# Designing a minibinder against ECA2365

The target is the UPF0260 protein ECA2365 from Pectobacterium atrosepticum.

Target sequence: MTERPFWQQKTLSEMSDDEWESLCDGCGQCCLHKLIDEDTEEIYFTNVACNQLNIKSCQCRNYEKRFEYEPDCIKLTRENLLTFNWLPATCAYRLVHEREDLPQWHPLVCGTKTEMHRERISVRHIAVRESEVVDWQDHILNKPGWAR

Starting binder sequence: NYYREIAERIVDEMEREMRKYFKVRMTERLKERLIELFEMVMSEEDEERRRRAIEELSELLARILERLMELMFENQ

Predicted structure:
Amino acid sequence: MTERPFWQQKTLSEMSDDEWESLCDGCGQCCLHKLIDEDTEEIYFTNVACNQLNIKSCQCRNYEKRFEYEPDCIKLTRENLLTFNWLPATCAYRLVHEREDLPQWHPLVCGTKTEMHRERISVRHIAVRESEVVDWQDHILNKPGWAR
Amino acid sequence: NYYREIAERIVDEMEREMRKYFKVRMTERLKERLIELFEMVMSEEDEERRRRAIEELSELLARILERLMELMFENQ
């Protein structure tokens, strides 16, 4: 009988920093900017990613120093997780906190990010860089249900 | 001018906090409207025009806050 994987055995608070970091599937959804507009005063999700995101890999180019280049970068911690209900429903940090298992496409489960991209979980197929934007309203996504 | 610079700093700080906690940016039109309203509140000498600016600013800020709270706490 094999032991259960760490994400089934441990709470988020019990995980090492390496285990904590490995939970991120690299989908890139939390790197997308949202937009609030004067006319409608609604918050829209956009396909615009911060300039530090490598859109192909969906990984931050300067992850270790991301706060130096993006001082407003969100730091997700075990203590502040619940204040970020806008994170996607597929986010492993939410799933583990709610005692749910990781989906079959998750890199820790299947060994690759290929299935995540094929399932359209990542922003690889839709994201553009912030520096490439001319008019932000052209980048509004119709119905992203990512904030749950 | 002096009051406009102050208003710009206020709105920039507001947007920075919105980006930090919600990853939300304002359009340039929304930022300009907020800057204009803050400037009028601080510098408009006519009491009635200042009162109207205060009311409009308060309503706009309340709507922005409402949208942010819905994003944070909306039922799934």
């Amino acid at each position: 009988m094999t032991e259960r994987p760490f994400w089934q055995q441990k709470t988020l608070s019990e995980m090492s920093d390496d285990e904590w970091e490995s939970l991120c599937d690299g989908c890139g959804q939390c790197c997308l900017h949202k937009l609030i507009d004067e006319d409608t005063e609604e918050i829209y999700f956009t396909n615009v990613a911060c300039n530090q995101l490598n859109i192909k890999s969906c990984q931050c180019r300067n992850y270790e120093k991301r706060f130096e280049y993006e001082p407003d970068c969100i730091k997700l911690t075990r203590e502040n997780l619940l204040t970020f209900n806008w994170l996607p429903a597929t986010c492993a940090y939410r799933l583990v906190h709610e005692r749910e298992d990781l989906p079959q496409w998750h890199p820790l489960v299947c060994g690759t990010k290929t299935e995540m991209h094929r399932e359209r979980i990542s922003v690889r197929h839709i994201a553009v860089r912030e520096s490439e934007v001319v008019d932000w309203q052209d980048h509004i996504l119709n119905k992203p249900g990512w904030a749950r | 001018n002096y009051y406009r610079e102050i208003a710009e700093r206020i709105v920039d700080e507001m947007e920075r906090e919105m980006r930090k906690y919600f990853k939300v940016r304002m359009t340039e039109r929304l930022k300009e409207r907020l800057i204009e309203l803050f400037e009028m509140v601080m510098s408009e000498e006519d009491e009635e025009r200042r009162r109207r600016a205060i009311e409009e600013l308060s309503e706009l800020l309340a709507r922005i806050l409402e949208r942010l709270m819905e994003l944070m706490f909306e039922n799934q």

Every structure and outcome described here is a computed prediction, and none has been checked by experiment.

## The binder's strand and the residues leading into it

In our computational screen, Phe22Leu is predicted to leave binding essentially unchanged. Binder Phe22, at the end of the first helix, hydrogen-bonds through its backbone to target Lys34, and leucine keeps that bond. A main-chain contact needs no aromatic ring, which probably explains the tolerance. The starting design remains the current lead.

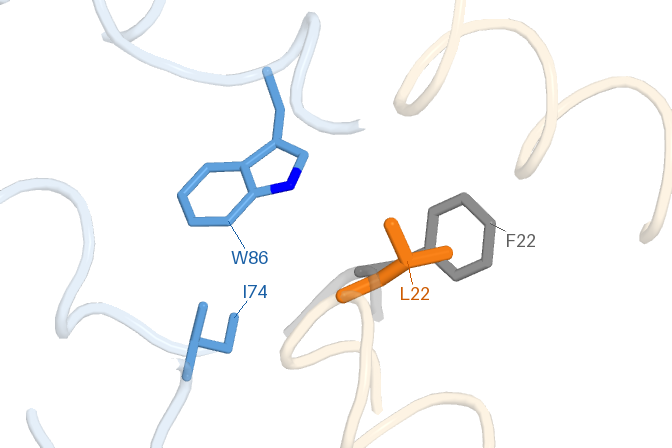
Binder edit Phe22Leu is shown with target Ile74 and Trp86, with the old side chain in gray, the new one in orange and target residues in blue. Each close-up shows one of several predicted models, with close polar atoms joined by dashes; only those that persist from model to model count as bonds in the text.

Given Lys23Trp, the model expects binding to stay about the same. Binder Lys23 lies against target Cys31, His33, Ile74 and Trp86. Tryptophan keeps the His33 contact, reaches target Cys50, Glu70 and Asp72, and hydrogen-bonds to the backbone of target Cys31. Both residues pair their backbone with that of target Lys34. The ring seems to trade one set of neighbors for another of similar value, and the edit is not kept.

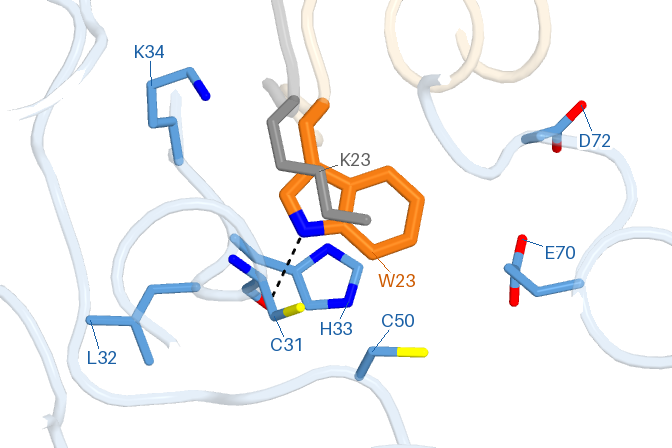
Binder edit Lys23Trp is shown with target Cys31, His33, Lys34, Cys50, Glu70 and Asp72.

Here's the takeaway for Lys20Leu/Val24Asp: predicted binding deteriorates sharply. In the current lead, binder Lys20 only grazes the target, while binder Val24 nestles against target Lys34, Ile36 and Ile43. The edited binder cannot be placed reliably, so its contacts are unknown. Burying a charged aspartate beside isoleucines should be costly, because it must shed its surrounding water. That makes Val24Asp a plausible cause, but the two edits are not separated, and both are dropped.

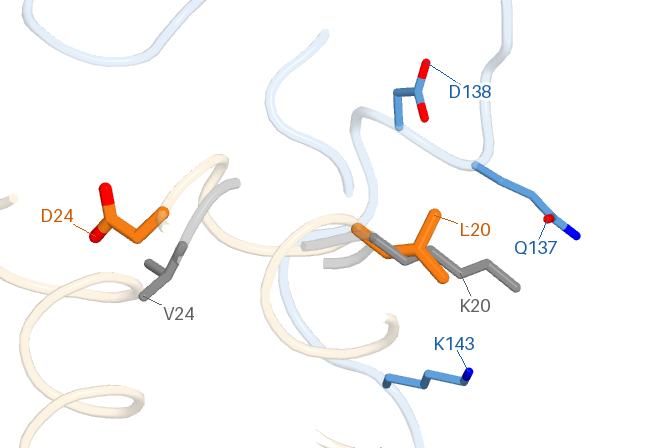
Binder edits Lys20Leu/Val24Asp are shown with the old binder laid onto the new pose, alongside target Gln137, Asp138 and Lys143.

The Met26Phe design looks like a wash in the predictions. Binder Met26, on the strand, rests against target Ile36, and phenylalanine does likewise. Either hydrophobic side chain appears adequate for this nonpolar partner. Contacts gained elsewhere, such as binder Leu60 against target Glu41, bring no clear advantage, so methionine stays.

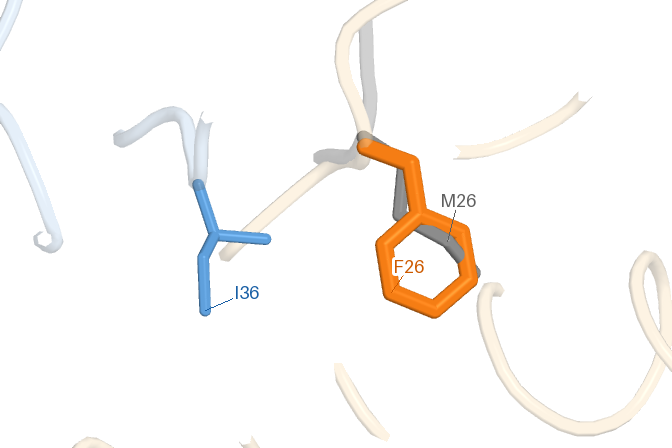
Binder edit Met26Phe is shown with target Ile36.

## The target's acidic loop

The modeled complex suggests that Arg63Met, compared with the current lead, tightens binding. Binder Arg63, on the third helix, lies against target Glu41 and forms a salt bridge with it. Methionine instead leans on target Glu38, and the bridge between binder Arg67 and target Glu42 also disappears.

Why might giving up salt bridges help beside such an acidic loop? Exposed charge pairs often contribute little, since water already solvates both partners well. A flexible, neutral side chain may gain more by fitting against the nonpolar stem of a glutamate. Arg63Met is carried forward.

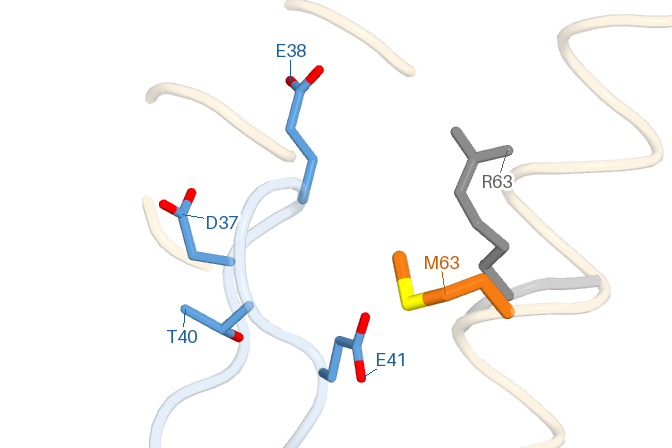
Binder edit Arg63Met is shown with target Asp37, Glu38, Thr40 and Glu41.

## The turn after the binder's first helix

The binder is next changed by Lys23Gly, and what follows is stronger predicted binding. Glycine gives up the lysine's contacts with target Cys31, His33 and Ile74 but retains the backbone hydrogen bond to target Lys34. Nearby, binder Lys20 now meets target Lys75 and forms a backbone hydrogen bond with it, and binder Phe22 reaches target Phe84, although binder Val24 loses touch with target Ile43.

Glycine takes little room and allows backbone angles that other residues resist. It may let this turn settle against the target in a way that neither lysine nor tryptophan permits. Lys23Gly joins the current lead.

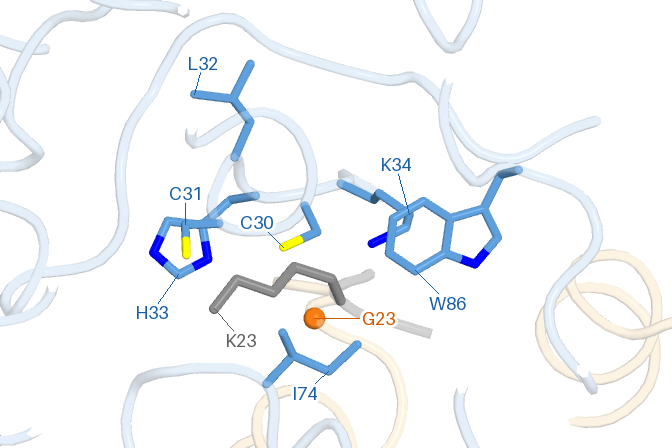
Binder edit Lys23Gly is shown with target Cys31, His33, Lys34, Ile74 and Trp86.

In our screen, Lys20Arg is predicted to make little difference to binding. Either residue at binder position 20 touches target Lys75 and shares a backbone hydrogen bond with it. Either also puts a positive charge near that positive target side chain. The swap seems to preserve both the favorable and the unfavorable parts of the contact, and the current lead stands.

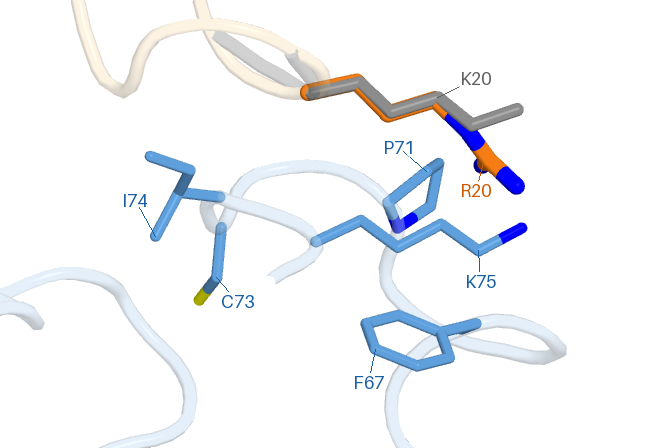
Binder edit Lys20Arg is shown with target Phe67, Pro71, Cys73, Ile74 and Lys75.

## The binder's tail and the flanks of its strand

Given Met72Ala/Phe73Tyr, the model expects binding that is probably diminished. Binder Met72 sits against target Thr83 and Phe84, which the shorter alanine hardly reaches. At binder position 73, tyrosine keeps phenylalanine's backbone hydrogen bond to target Thr83 and its contacts with target Thr83, Phe84 and Asn85, and adds target Leu82. Lost methionine packing is a reasonable explanation, though this design alone cannot assign the effect. Neither edit is kept.

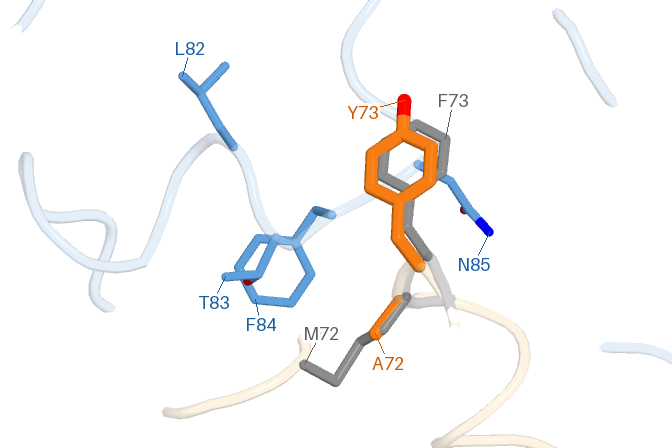
Binder edits Met72Ala/Phe73Tyr are shown with target Leu82, Thr83, Phe84 and Asn85.

The takeaway for Lys20Arg/Leu30Ala is that computed binding improves slightly. Binder Leu30, on the second helix, touches target Ile36, Asp37 and Glu38, whereas alanine touches only Asp37. Binder Arg20 keeps the backbone bond to target Lys75, now without the packing or the close approach of like charges. Binder Val24 regains target Ile43, and binder Met63 and Arg67 meet target Thr40, while binder Arg29 loses its salt bridge to target Asp39.

Because Lys20Arg alone changes little, the gain probably depends on Leu30Ala, by itself or together with the arginine. A smaller side chain may give the acidic loop room to settle. Both edits enter the current lead.

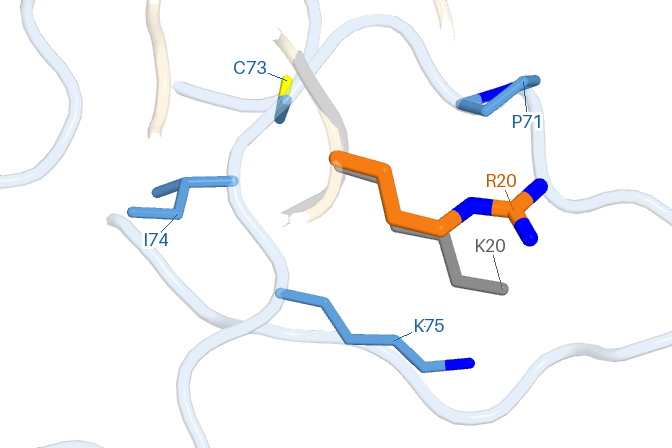
Binder edit Lys20Arg is shown with target Pro71, Cys73, Ile74 and Lys75.

On its own, Phe73Tyr looks like neither a gain nor a loss in the model. Both rings lie along target Thr83, Phe84 and Asn85, with the same backbone bond to Thr83, and the added hydroxyl finds no evident hydrogen-bond partner on the target. This points toward Met72Ala as the source of the earlier probable loss, although the current lead has changed in between. Phenylalanine is retained.

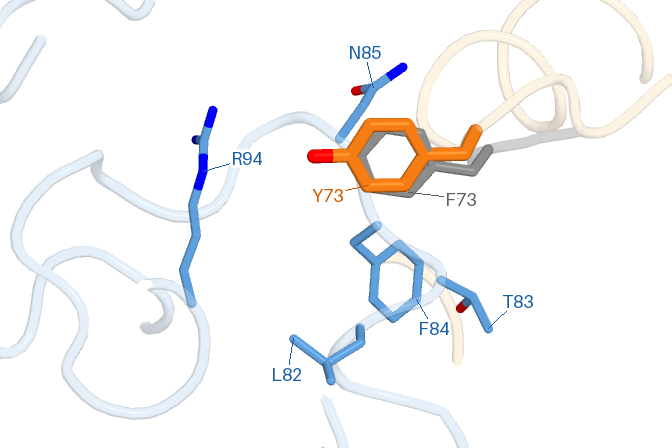
Binder edit Phe73Tyr is shown with target Leu82, Thr83, Phe84, Asn85 and Arg94.

## The binder's helices

The modeling suggests that Arg20Leu/Ile64Asn greatly loosens binding relative to the current lead. Before the edits, binder Arg20 bonds to the backbone of target Lys75, and binder Ile64 only brushes target Ile36 and Thr40. Afterward, no trustworthy arrangement of the complex emerges, so contacts cannot settle the cause.

Asparagine is polar and a poor helix former, so it could disturb the third helix or its packing within the binder. However, both designs containing Leu20 fare very poorly, so leucine cannot be cleared. The pair is discarded.

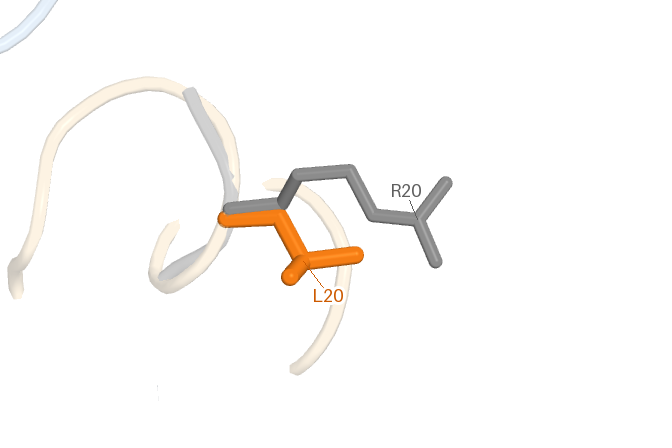
Binder edit Arg20Leu is shown with the old binder laid onto the new pose and no target residue close enough to draw.

The binder is then changed by Lys31Arg/Glu39Ser, with no net effect expected on binding. Neither of these second-helix positions makes a lasting contact with the target, before or after, which probably accounts for the result. Elsewhere, binder Arg29 switches its salt bridge from target Asp37 to Glu38, and binder Arg19 loses its bridge to target Asp72. The edits are not adopted.

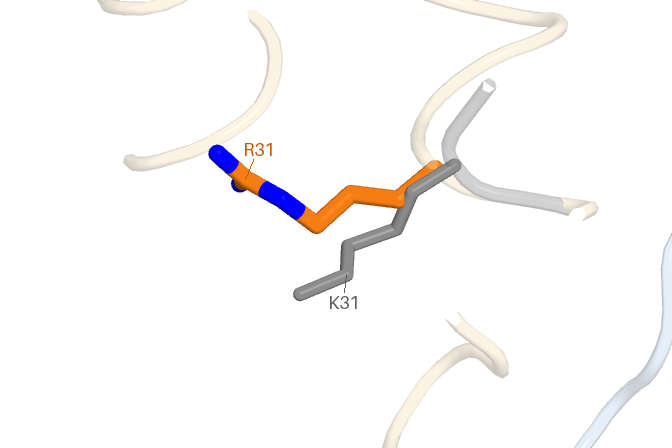
Binder edit Lys31Arg is shown, with no target residue near enough to draw.

## Around target Ile36

In our computational screen, Met26Trp is predicted to leave binding much as it is. Tryptophan rests on target Ile36, just as methionine and phenylalanine do, and its larger ring finds no additional partner. Farther away, binder Glu17 gains a hydrogen bond to target Tyr69, while binder Arg19 lets go of target Asp72. Extra hydrophobic bulk here seems tolerated but unrewarded, so binder Met26 stays.

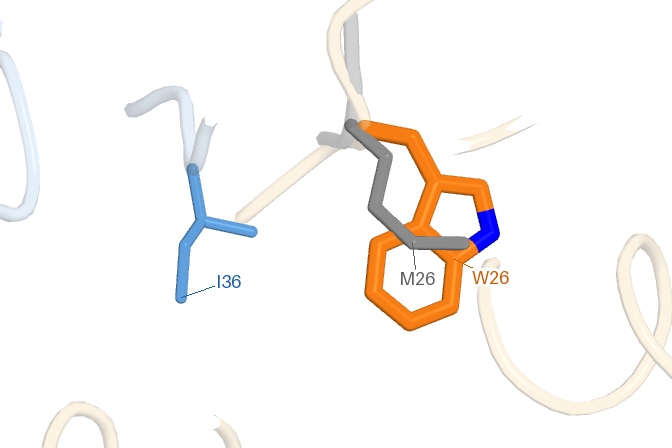
Binder edit Met26Trp is shown with target Ile36.

Given Ile64Trp, the model expects largely unaltered binding. Tryptophan makes fuller contact with target Ile36 than binder Ile64 does, but binder Met26 loses its own contact with that residue. The two side chains may compete for the same small hydrophobic surface. The bridge from binder Arg19 to target Asp72 is again absent, and the edit is not carried forward.

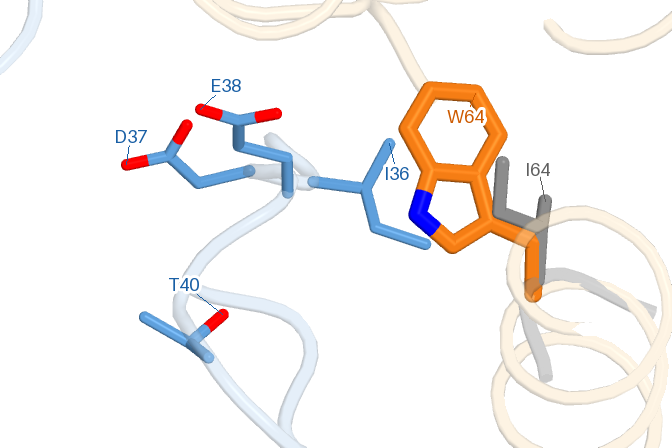
Binder edit Ile64Trp is shown with target Ile36, Asp37, Glu38 and Thr40.

Here's the takeaway for Met18Leu/Arg25Tyr: predicted binding becomes far weaker. Binder Met18 only skims target Ile36. Binder Arg25, however, pairs its backbone with target Lys34 and Ile36, lies against target His33 and Trp136, and forms a salt bridge with target Glu130. The model finds no dependable placement for the edited binder.

Arginine can both stack on rings and pair with an acid, whereas tyrosine lacks the charge. Its loss is the more obvious suspect, but Met18Leu could also alter the binder's internal packing. Both edits are dropped.

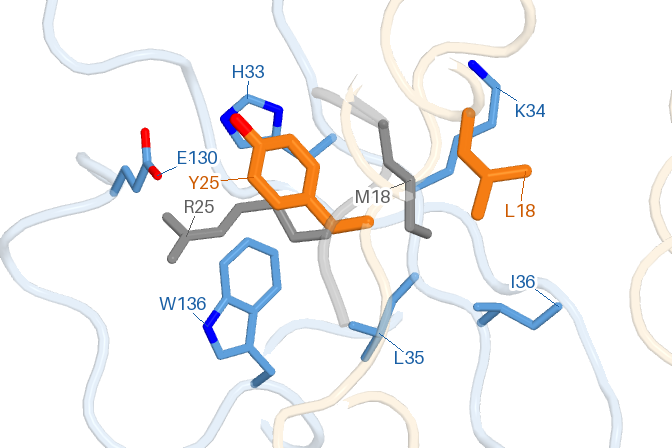
Binder edits Met18Leu/Arg25Tyr are shown with target His33, Lys34, Leu35, Ile36, Glu130 and Trp136.

## The whole interface

The best design overall carries Lys20Arg/Lys23Gly/Leu30Ala/Arg63Met and is predicted to bind far better than the starting design, with a confidently modeled interface.

Final binder sequence: NYYREIAERIVDEMEREMRRYFGVRMTERAKERLIELFEMVMSEEDEERRRRAIEELSELLAMILERLMELMFENQ

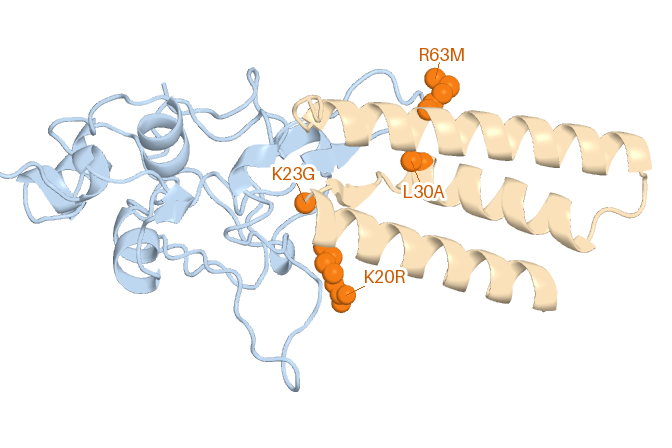
The whole final complex is shown with the target in pale blue, the binder in pale orange and the side chains that differ from the start as orange spheres.

The predictions favor a binder whose backbone, from Gly23 to Thr27, pairs with target Lys34 and Ile36. Along that stretch, they support keeping hydrophobic binder Val24 against target Ile36 and Ile43, and positive binder Arg25 beside target His33, Glu130 and Trp136. Binder position 26 accepts methionine or a hydrophobic ring about equally.

Around this center, the model prefers glycine at binder position 23, neutral methionine over arginine at 63 and, more modestly, alanine at 30 alongside arginine at 20. Binder Arg67 and Leu71 also cover target Ile43. In the binder's tail, a long nonpolar residue at 72 and an aromatic one at 73 appear to suit the target loop around Phe84.

The predictions argue against aspartate at binder position 24, tyrosine at 25, asparagine at 64, leucine at 20 and, less firmly, alanine at 72, though each is seen only in paired edits. Added bulk at 23, 26 or 64 brings no predicted benefit, and several peripheral salt bridges come and go at little apparent cost. Above all, the model favors intact backbone pairing, with side chains that leave the neighboring loops room to fit.